The surface covered by the binder on this bacterial type II HicB family antitoxin spanned a glutamate-rich β-sheet, adjoining loops and a helix bearing both aliphatic and charged side chains.

Target sequence: MNLIIEIEQEEDGRWIAEVPDIPGALAYGHTREEAIARVKALSLRVIAERMENGEAVPEMNDVFSVTA

Starting antibody Fv: VH: EVQLVESGAEVKKPGASVKVSCKASGYTFTKHRIHWVRQAPGQRLEWMGWIKPKSGEAKYSQKFQDRVTITRDTSASTAYMELSSLRSEDTAIYYCARILLVISPDDDPDDDDYQHYWGQGTLVTVSS VL: QSALTQPASVSGSPGQSITISCTGTSSDVGALYFVSWFQQHPGKAPKLMLYDVSTRASGVSSRFSGSKSGNTASLTISGLQAEDEADYYCSSLLSRNNLVFGGGTKLTVL

Modelled complex:
């Protein structure tokens, strides 16, 4: 699974990063690297919360394997 | 000290266009996006779009993208929203606003750069 | 495009607490990390009360608090006062190019 990060510098000098495939996965940082790290962390929190709430997360279907 | 002052109320006939202005003062106009949000009588707030004043880049909600144009004049510190092909259901108060999309934990909540400001609203009435 | 669902009205007596909900779809969990709440008195522009779910805007009373669980965000007003009677809207970001508002909740203080 490959989640794409879109990133740009705002007109106020902050960096905004977004994962378009995860609704609401947005983060600001004062550096490019900080914004990327924050959006990655937020995306993983969103995915974990969806799983804990019993939602299907097809983006993660191939990440884990269940063995007997 | 930050103010967004909108142009006066307008009465329009169906099929006409309206252009509302929003003059910003008390901050560096090119530093923050300007959003346009409308509210018909008794209805929810509807986001119409935003403009980045420095570059002039604008984005629009899907509902309005065929009829709305958001522009600015950086020398006048003024944003504009133009809505074409007016209908009676376009009767509404039109707000310009400085809305922060995301505020990070590092931001000082008392800093003027991290505050929301709304214009006073412009009533546009569309009647035959 | 997702809509945020709010109850049409809530009411409470002075001194009580009330809660207003704002519910997205099951896939909107991420958007609700950036829920804002606005208060609007008749004839006035909206006023930001809370952002990022639970952070109070500058000058907002500690009587206003926010939370989320799953795809539902909540605004709680404790110690209700007559001036709290207003319309309350939630908003969130589906993307940096897609800001949505809830339908609004009329709060009546009886």
């Amino acid at each position: 699974m490959n989640l794409i990060i879109e990133i740009e510098q705002e007109e106020d000098g902050r960096w905004i990063a977004e994962v378009p495939d995860i609704p609401g996965a947005l983060a600001y940082g004062h550096t490019r690297e900080e914004a990327i790290a924050r959006v990655k962390a937020l995306s993983l929190r969103v995915i974990a919360e969806r799983m804990e709430n019993g939602e299907a997360v097809p983006e993660m279907n191939d990440v884990f394997s269940v063995t007997a | 000290e930050v103010q967004l002052v909108e142009s006066g109320a307008e009465v329009k006939k169906p099929g006409a266009s309206v252009k509302v202005s929003c003059k910003a003062s008390g901050y560096t106009f090119t530093k923050h996006r300007i959003h346009w949000v409308r509210q018909a009588p008794g209805q929810r707030l509807e986001w119409m779009g935003w403009i980045k004043p420095k570059s002039g880049e604008a984005k629009y909600s899907q509902k309005f993208q065929d009829r709305v144009t958001i522009t600015r004049d950086t020398s006048a510190s003024t944003a504009y929203m133009e809505l074409s092909s007016l209908r009676s259901e376009d009767t509404a108060i039109y707000y310009c606003a400085r809305i922060l999309l995301v505020i990070s934990p590092d931001d000082d909540p008392d800093d003027d750069d991290y505050q929301h400001y709304w214009g006073q609203g412009t009533l546009v009435t569309v009647s035959s | 495009q997702s809509a945020l669902t709010q109850p049409a009205s809530v009411s409470g007596s002075p001194g009580q607490s009330i809660t207003i909900s704002c519910t997205g779809t099951s896939s909107d969990v991420g958007a609700l990390y950036f829920v804002s709440w606005f208060q609007q008195h008749p004839g006035k522009a909206p006023k930001l009360m809370l952002y990022d779910v639970s952070t109070r805007a500058s000058g907002v009373s500690s009587r206003f608090s926010g939370s989320k669980s799953g795809n539902t965000a909540s605004l709680t007003i404790s110690g209700l006062q007559a001036e709290d009677e207003a319309d309350y809207y939630c908003s969130s970001l589906l993307s940096r190019n897609n800001l949505v508002f809830g339908g609004g909740t009329k709060l009546t203080v009886l």

Residues were numbered sequentially along each chain; binder positions carry VH or VL, and all others belong to the target. All structures and binding outcomes were computational estimates, and none was measured. Each variant was compared with the template, the best design up to that point.

## Variant 1: CDR-H3 and CDR-L3

After VH I99M/VL L93F, predicted affinity was about the same, and the template stayed. VH position 99 made no steady contact with either side chain. VL L93 had rested against L26, whereas phenylalanine only grazed G24 and L26, so the larger ring brought no extra packing.

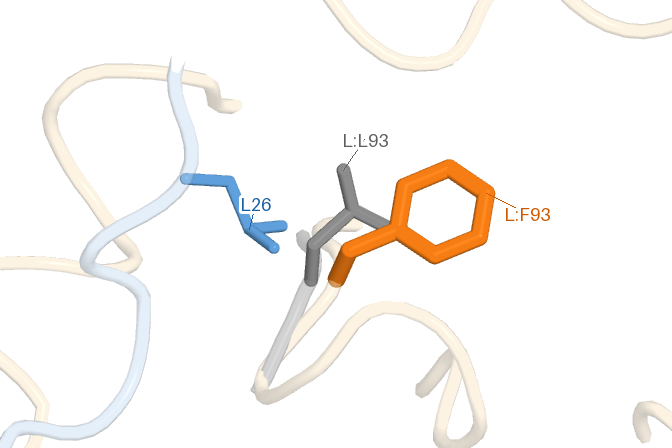
VL L93F near target L26, with the old side chain gray, the new one orange and target residues blue. The close-ups each come from a single predicted structure, whose polar contacts are dashed; the description keeps to bonds found in a majority of the models.

## Variant 2: CDR-L1 and CDR-L3

Adding VL G30N/S95L made predicted binding far weaker, and both swaps were dropped. VL G30 had lain close to P23, G24 and V46, and VL S95 to E18 and L26. Larger side chains may have crowded these sites, but the variant could not be placed reliably on the target, leaving the cause uncertain.

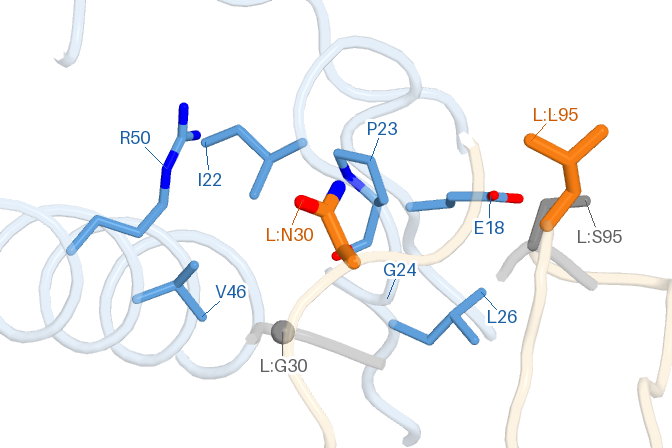
VL G30N/S95L laid onto the earlier design's pose, near target E18, P23, G24, L26 and V46.

## Variant 3: CDR-H2 and CDR-L1

With VH K52L and VL S26R/V29R, modelled engagement was reduced, and the template stayed. Leucine gave up the salt bridge from VH K52 to E8. VL R26 lay against E55 as serine had, while VL R29 paired with E55 but lost valine's packing on R50. A backbone hydrogen bond from VL G70 to E49 also disappeared. The new ion pair apparently could not repay these losses.

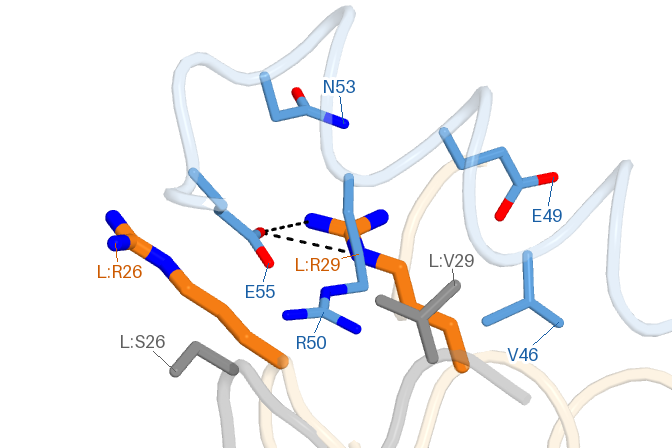
VL S26R/V29R beside target E49, R50 and E55.

## Variant 4: Both chains

The VH T30Y/S55D and VL F34I/R96K variant lost predicted affinity and was discarded. VH position 30 still only brushed E11, but VH D55 replaced serine's hydrogen bonds to E11 with a probably repulsive charge. VL I34 touched G24 instead of L26 and L42. VL K96 kept arginine's salt bridges to E6, E8 and E18, but not its packing on I16 and L26.

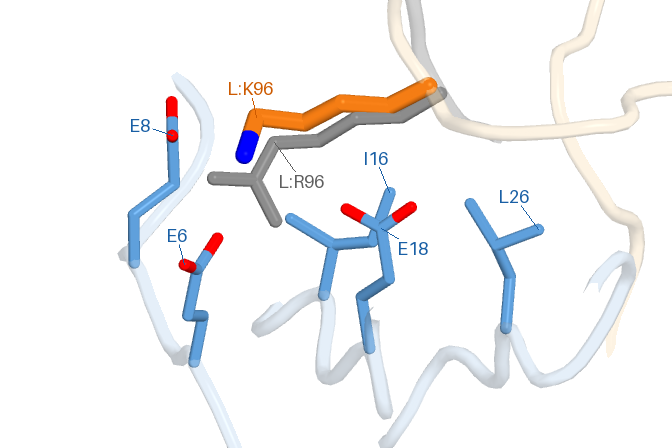
VL R96K among target E6, E8, I16, E18 and L26.

## Variant 5: CDR-L1

VL S27Y/F34N was predicted to give a better binder, which became the template. VL N34 exchanged phenylalanine's packing on L26 and L42 for a hydrogen bond to the G24 backbone, and VL Y33 gained contact with R45. VL position 27 went from marginal contact to none that held. A small amide plausibly suited the loop's exposed backbone, although the two swaps were not separated.

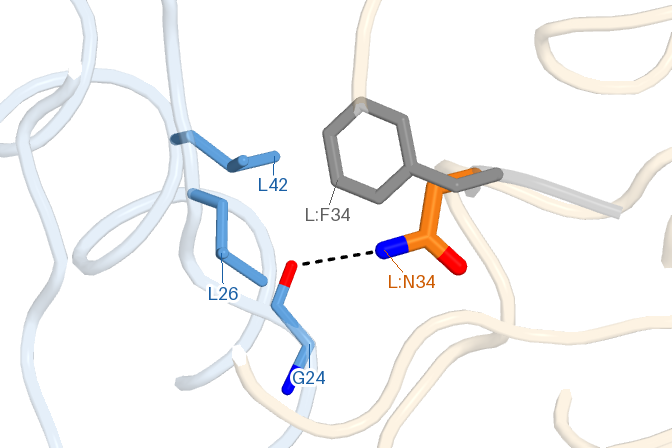
VL F34N beside target G24, L26 and L42.

## Variant 6: CDR-L1 and CDR-L3

VL G30A/L93A/N97D made little difference to predicted binding and was not kept. The added methyl of VL A30 packed against G24 and V46, where glycine had made only glancing contacts. Shortening VL L93 loosened its hold on L26, and VL position 97 stayed clear of the target. Gains and losses may have cancelled.

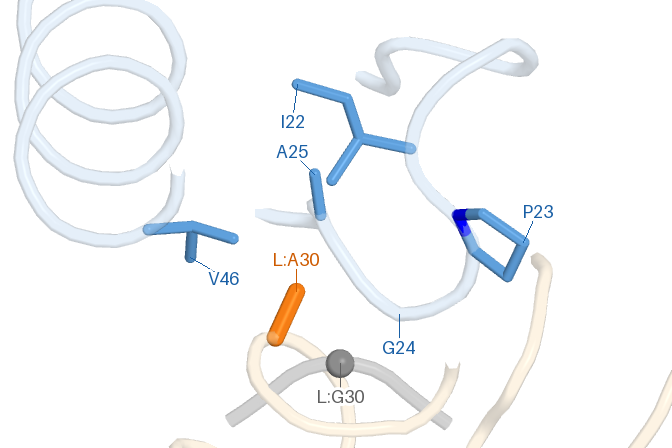
VL G30A near target G24, A25 and V46, with the old binder laid onto the new pose.

## Variant 7: CDR-H3 and CDR-L1

After VH P105S/VL G30A, computed affinity was essentially unchanged, as was the template. Serine lost the faint contact of VH P105 with R38. VL A30 fitted against G24, A25 and V46, but this added packing again brought no net benefit.

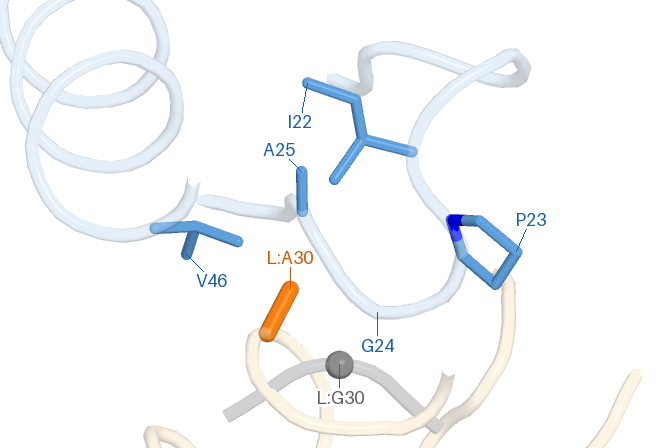
VL G30A against target G24, A25 and V46, with the old binder laid onto the new pose.

## Variant 8: Alanines in VL

Adding VL D28A/G30A/L93A tightened predicted binding, and all three swaps were carried forward. VL A30 packed on G24, A25 and V46, VL A93 preserved contact with L26, and VL N34 gained a hydrogen bond to the L26 backbone. VL A28 merely brushed P23, where aspartate had made no steady contact. Since variant 6 shared two of these swaps, either VL D28A helped here, perhaps by letting the loop settle, or VL N97D had masked a gain there.

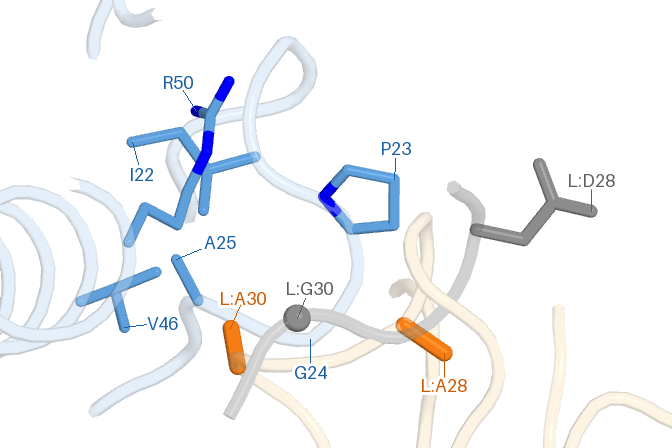
VL D28A/G30A beside target P23, G24, A25 and V46.

## Variant 9: Both chains

With VH K31N/R33D and VL Y27I/R96K, predicted engagement fell, and the template stayed. VH R33 had formed salt bridges with E8 and E10; aspartate instead placed a negative charge near E10 and E11. VL K96 retained only E8 of arginine's three ionic partners. VH N31 drew back from D12, and VL position 27 remained peripheral. Poorer charge matching was the likely cause, despite a new bridge from VH K52 to E10.

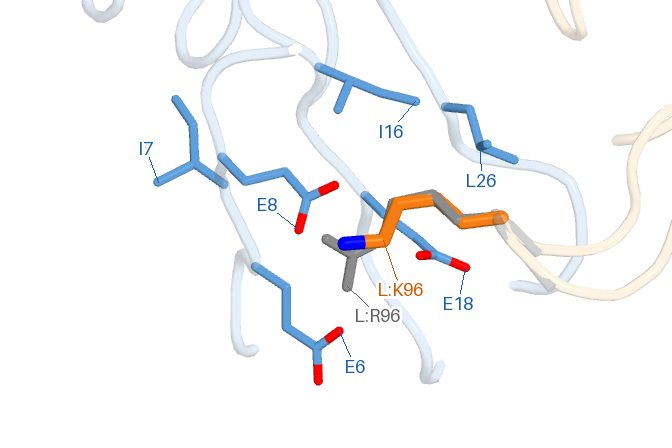
VL R96K facing target E6, E8, I16 and E18.

## Variant 10: Both chains

The VH P53R/Y114Q and VL Y33V/R96N variant lost much of its predicted affinity and was set aside. VL N96 kept the backbone hydrogen bond to E18 but none of the salt bridges. VL V33 still touched L42 and V46, yet lacked tyrosine's reach to R45 and its hydrogen bond to E49. VH Q114 loosened contact with R14. A new backbone hydrogen bond from VH R53 to E11 evidently could not offset losses on both sheet and helix.

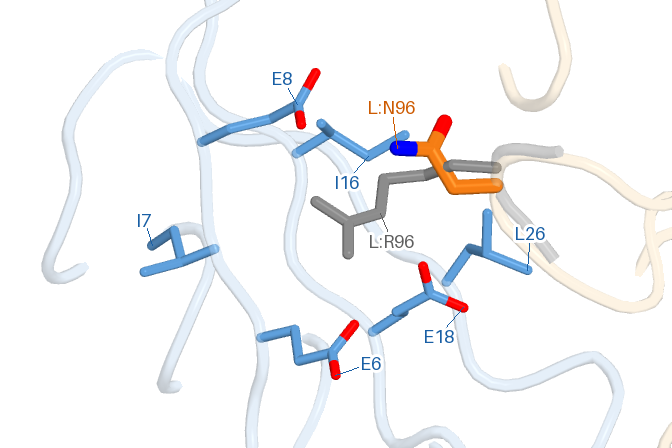
VL R96N facing target E6, E8, I16 and E18.

## Variant 11: CDR-H2 and CDR-H3

VH P53K/D106Q was predicted to leave binding much as it was, and was not adopted. VH K53 formed a backbone hydrogen bond with E11, which proline had only skimmed. VH D106 had paired with R38 while lying near the like-charged E34. Glutamine hydrogen-bonded to and packed against R38, so losing an attraction may have been balanced by relieving a repulsion.

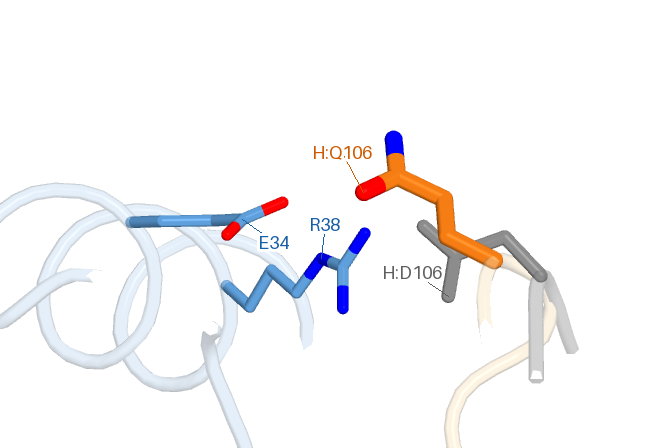
VH D106Q beside target E34 and R38.

## Variant 12: CDR-H1, CDR-L1 and CDR-L3

VH K31N with VL Y33P/L94F/S95A made modelled binding far weaker, and the template stayed. Of tyrosine's partners L42, R45, V46 and E49, VL P33 retained only L42. VL A30 also lost G24 and A25, and VL N34 its bond to L26, suggesting that proline had disturbed CDR-L1. VH N31 loosened contact with D12, while VL F94 kept the backbone bond to G24 and VL A95 remained marginal.

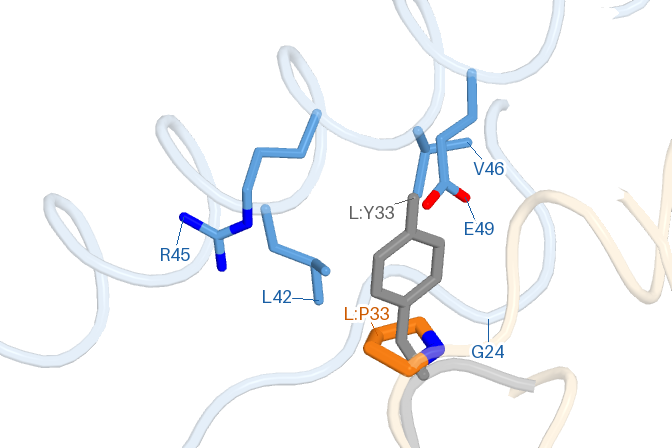
VL Y33P against target L42, R45, V46 and E49.

## Variant 13: CDR-H3 and CDR-L3

After VH D106Q/VL A93S, predicted affinity was about the same, and neither swap was kept. Glutamine again replaced the R38 salt bridge with a hydrogen bond and packing, supporting the view that this charge was dispensable. The more polar VL S93 only grazed L26, while VL N34 gained a bond to the G24 backbone.

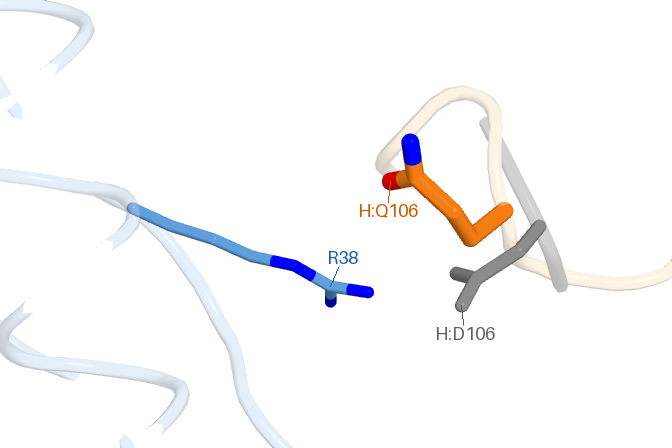
VH D106Q beside target R38.

## Variant 14: CDR-H3 and CDR-L1

Adding VH D111N/Y114L and VL Y27S/V29M tightened predicted binding, giving a new template. VL V29 had by then only skimmed V46 and E49, whereas the longer, flexible methionine packed against V46, E49 and R50. This was the most visible gain, though it was not isolated. Restored VL S27 stayed peripheral, VH position 111 had no steady contact, and VH L114 largely gave up tyrosine's packing on R14.

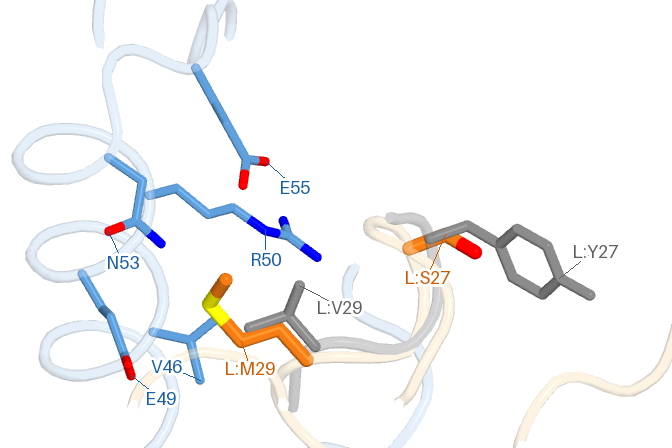
VL Y27S/V29M beside target V46, E49 and R50.

## Variant 15: CDR-L1 and CDR-L3

With VL S26K/M29A/R96G, predicted engagement was greatly reduced, and the template stayed. VL G96 retained the backbone bond to E18 but lost all the salt bridges and the packing on I16. VL A29 no longer reached the helix, and VL K26 lost serine's backbone hydrogen bond to R50. The VH R33 bridge to E8 and the VL L94 bond to G24 also went, suggesting a broadly loosened interface.

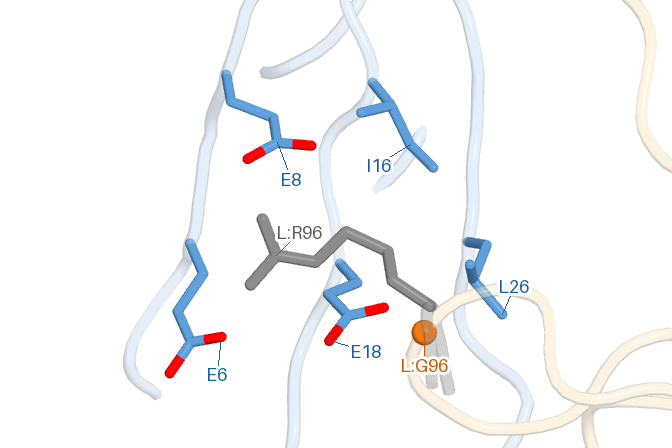
VL R96G facing target E6, E8, I16 and E18.

## Variant 16: Starting residues in both chains

The VH L114Y and VL A30G/N34F/A93L variant lost much predicted affinity, and these reversions were rejected. VL F34 regained packing on L26 and L42 but surrendered the hydrogen bond to the L26 backbone. VL G30 and VL L93 made only light contacts where the alanines had packed, and VH Y114 still only brushed R14. VL M29 lost V46, and VH S104 its bond to Y28. The reversed changes had probably supported one close fit together.

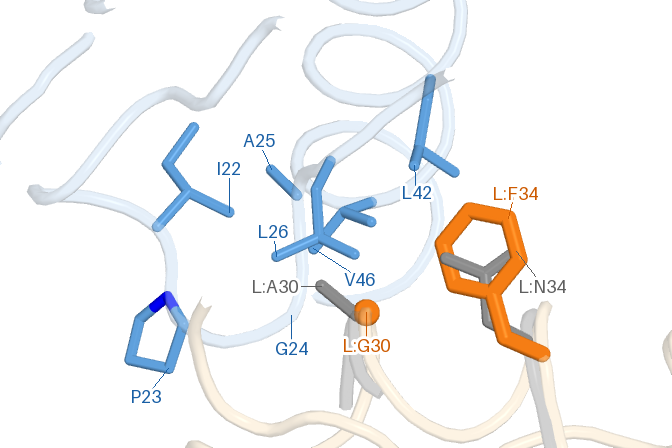
VL A30G/N34F beside target G24, A25, L26, L42 and V46.

## What the predictions favored

Variant 14 was the best design overall and was predicted to bind far better than the starting Fv. It carried VH D111N/Y114L and VL D28A/V29M/G30A/F34N/L93A.

Final sequence: VH: EVQLVESGAEVKKPGASVKVSCKASGYTFTKHRIHWVRQAPGQRLEWMGWIKPKSGEAKYSQKFQDRVTITRDTSASTAYMELSSLRSEDTAIYYCARILLVISPDDDPDNDDLQHYWGQGTLVTVSS VL: QSALTQPASVSGSPGQSITISCTGTSSAMAALYNVSWFQQHPGKAPKLMLYDVSTRASGVSSRFSGSKSGNTASLTISGLQAEDEADYYCSSALSRNNLVFGGGTKLTVL

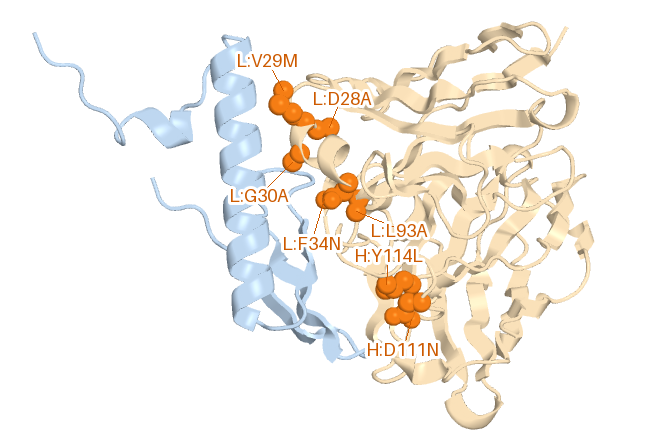
The final complex, with the target pale blue, the binder pale orange and side chains that differ from the start as orange spheres.

Because swaps came in groups, the preferences at individual positions remained inferences. Along the acidic sheet, the predictions favored positive side chains: VL R96 against E6, E8 and E18, with VH R33 and VH K52 around E8 and E10. Every variant that replaced VL R96 fared worse, even with lysine.

On the helix, they favored tyrosine at VL 33, spanning L42, R45 and V46 and hydrogen-bonding to E49, and a long nonpolar side chain at VL 29. The G24–L26 stretch suited small residues, with alanine at VL 30 and VL 93 and asparagine at VL 34 to meet the backbone. VH 106 tolerated either aspartate or glutamine opposite R38.

The changes to avoid were acidic side chains near E10 and E11, removal of the positive charges facing the sheet, loss of the VL Y33 ring, and joint enlargement of VL 30 and VL 95.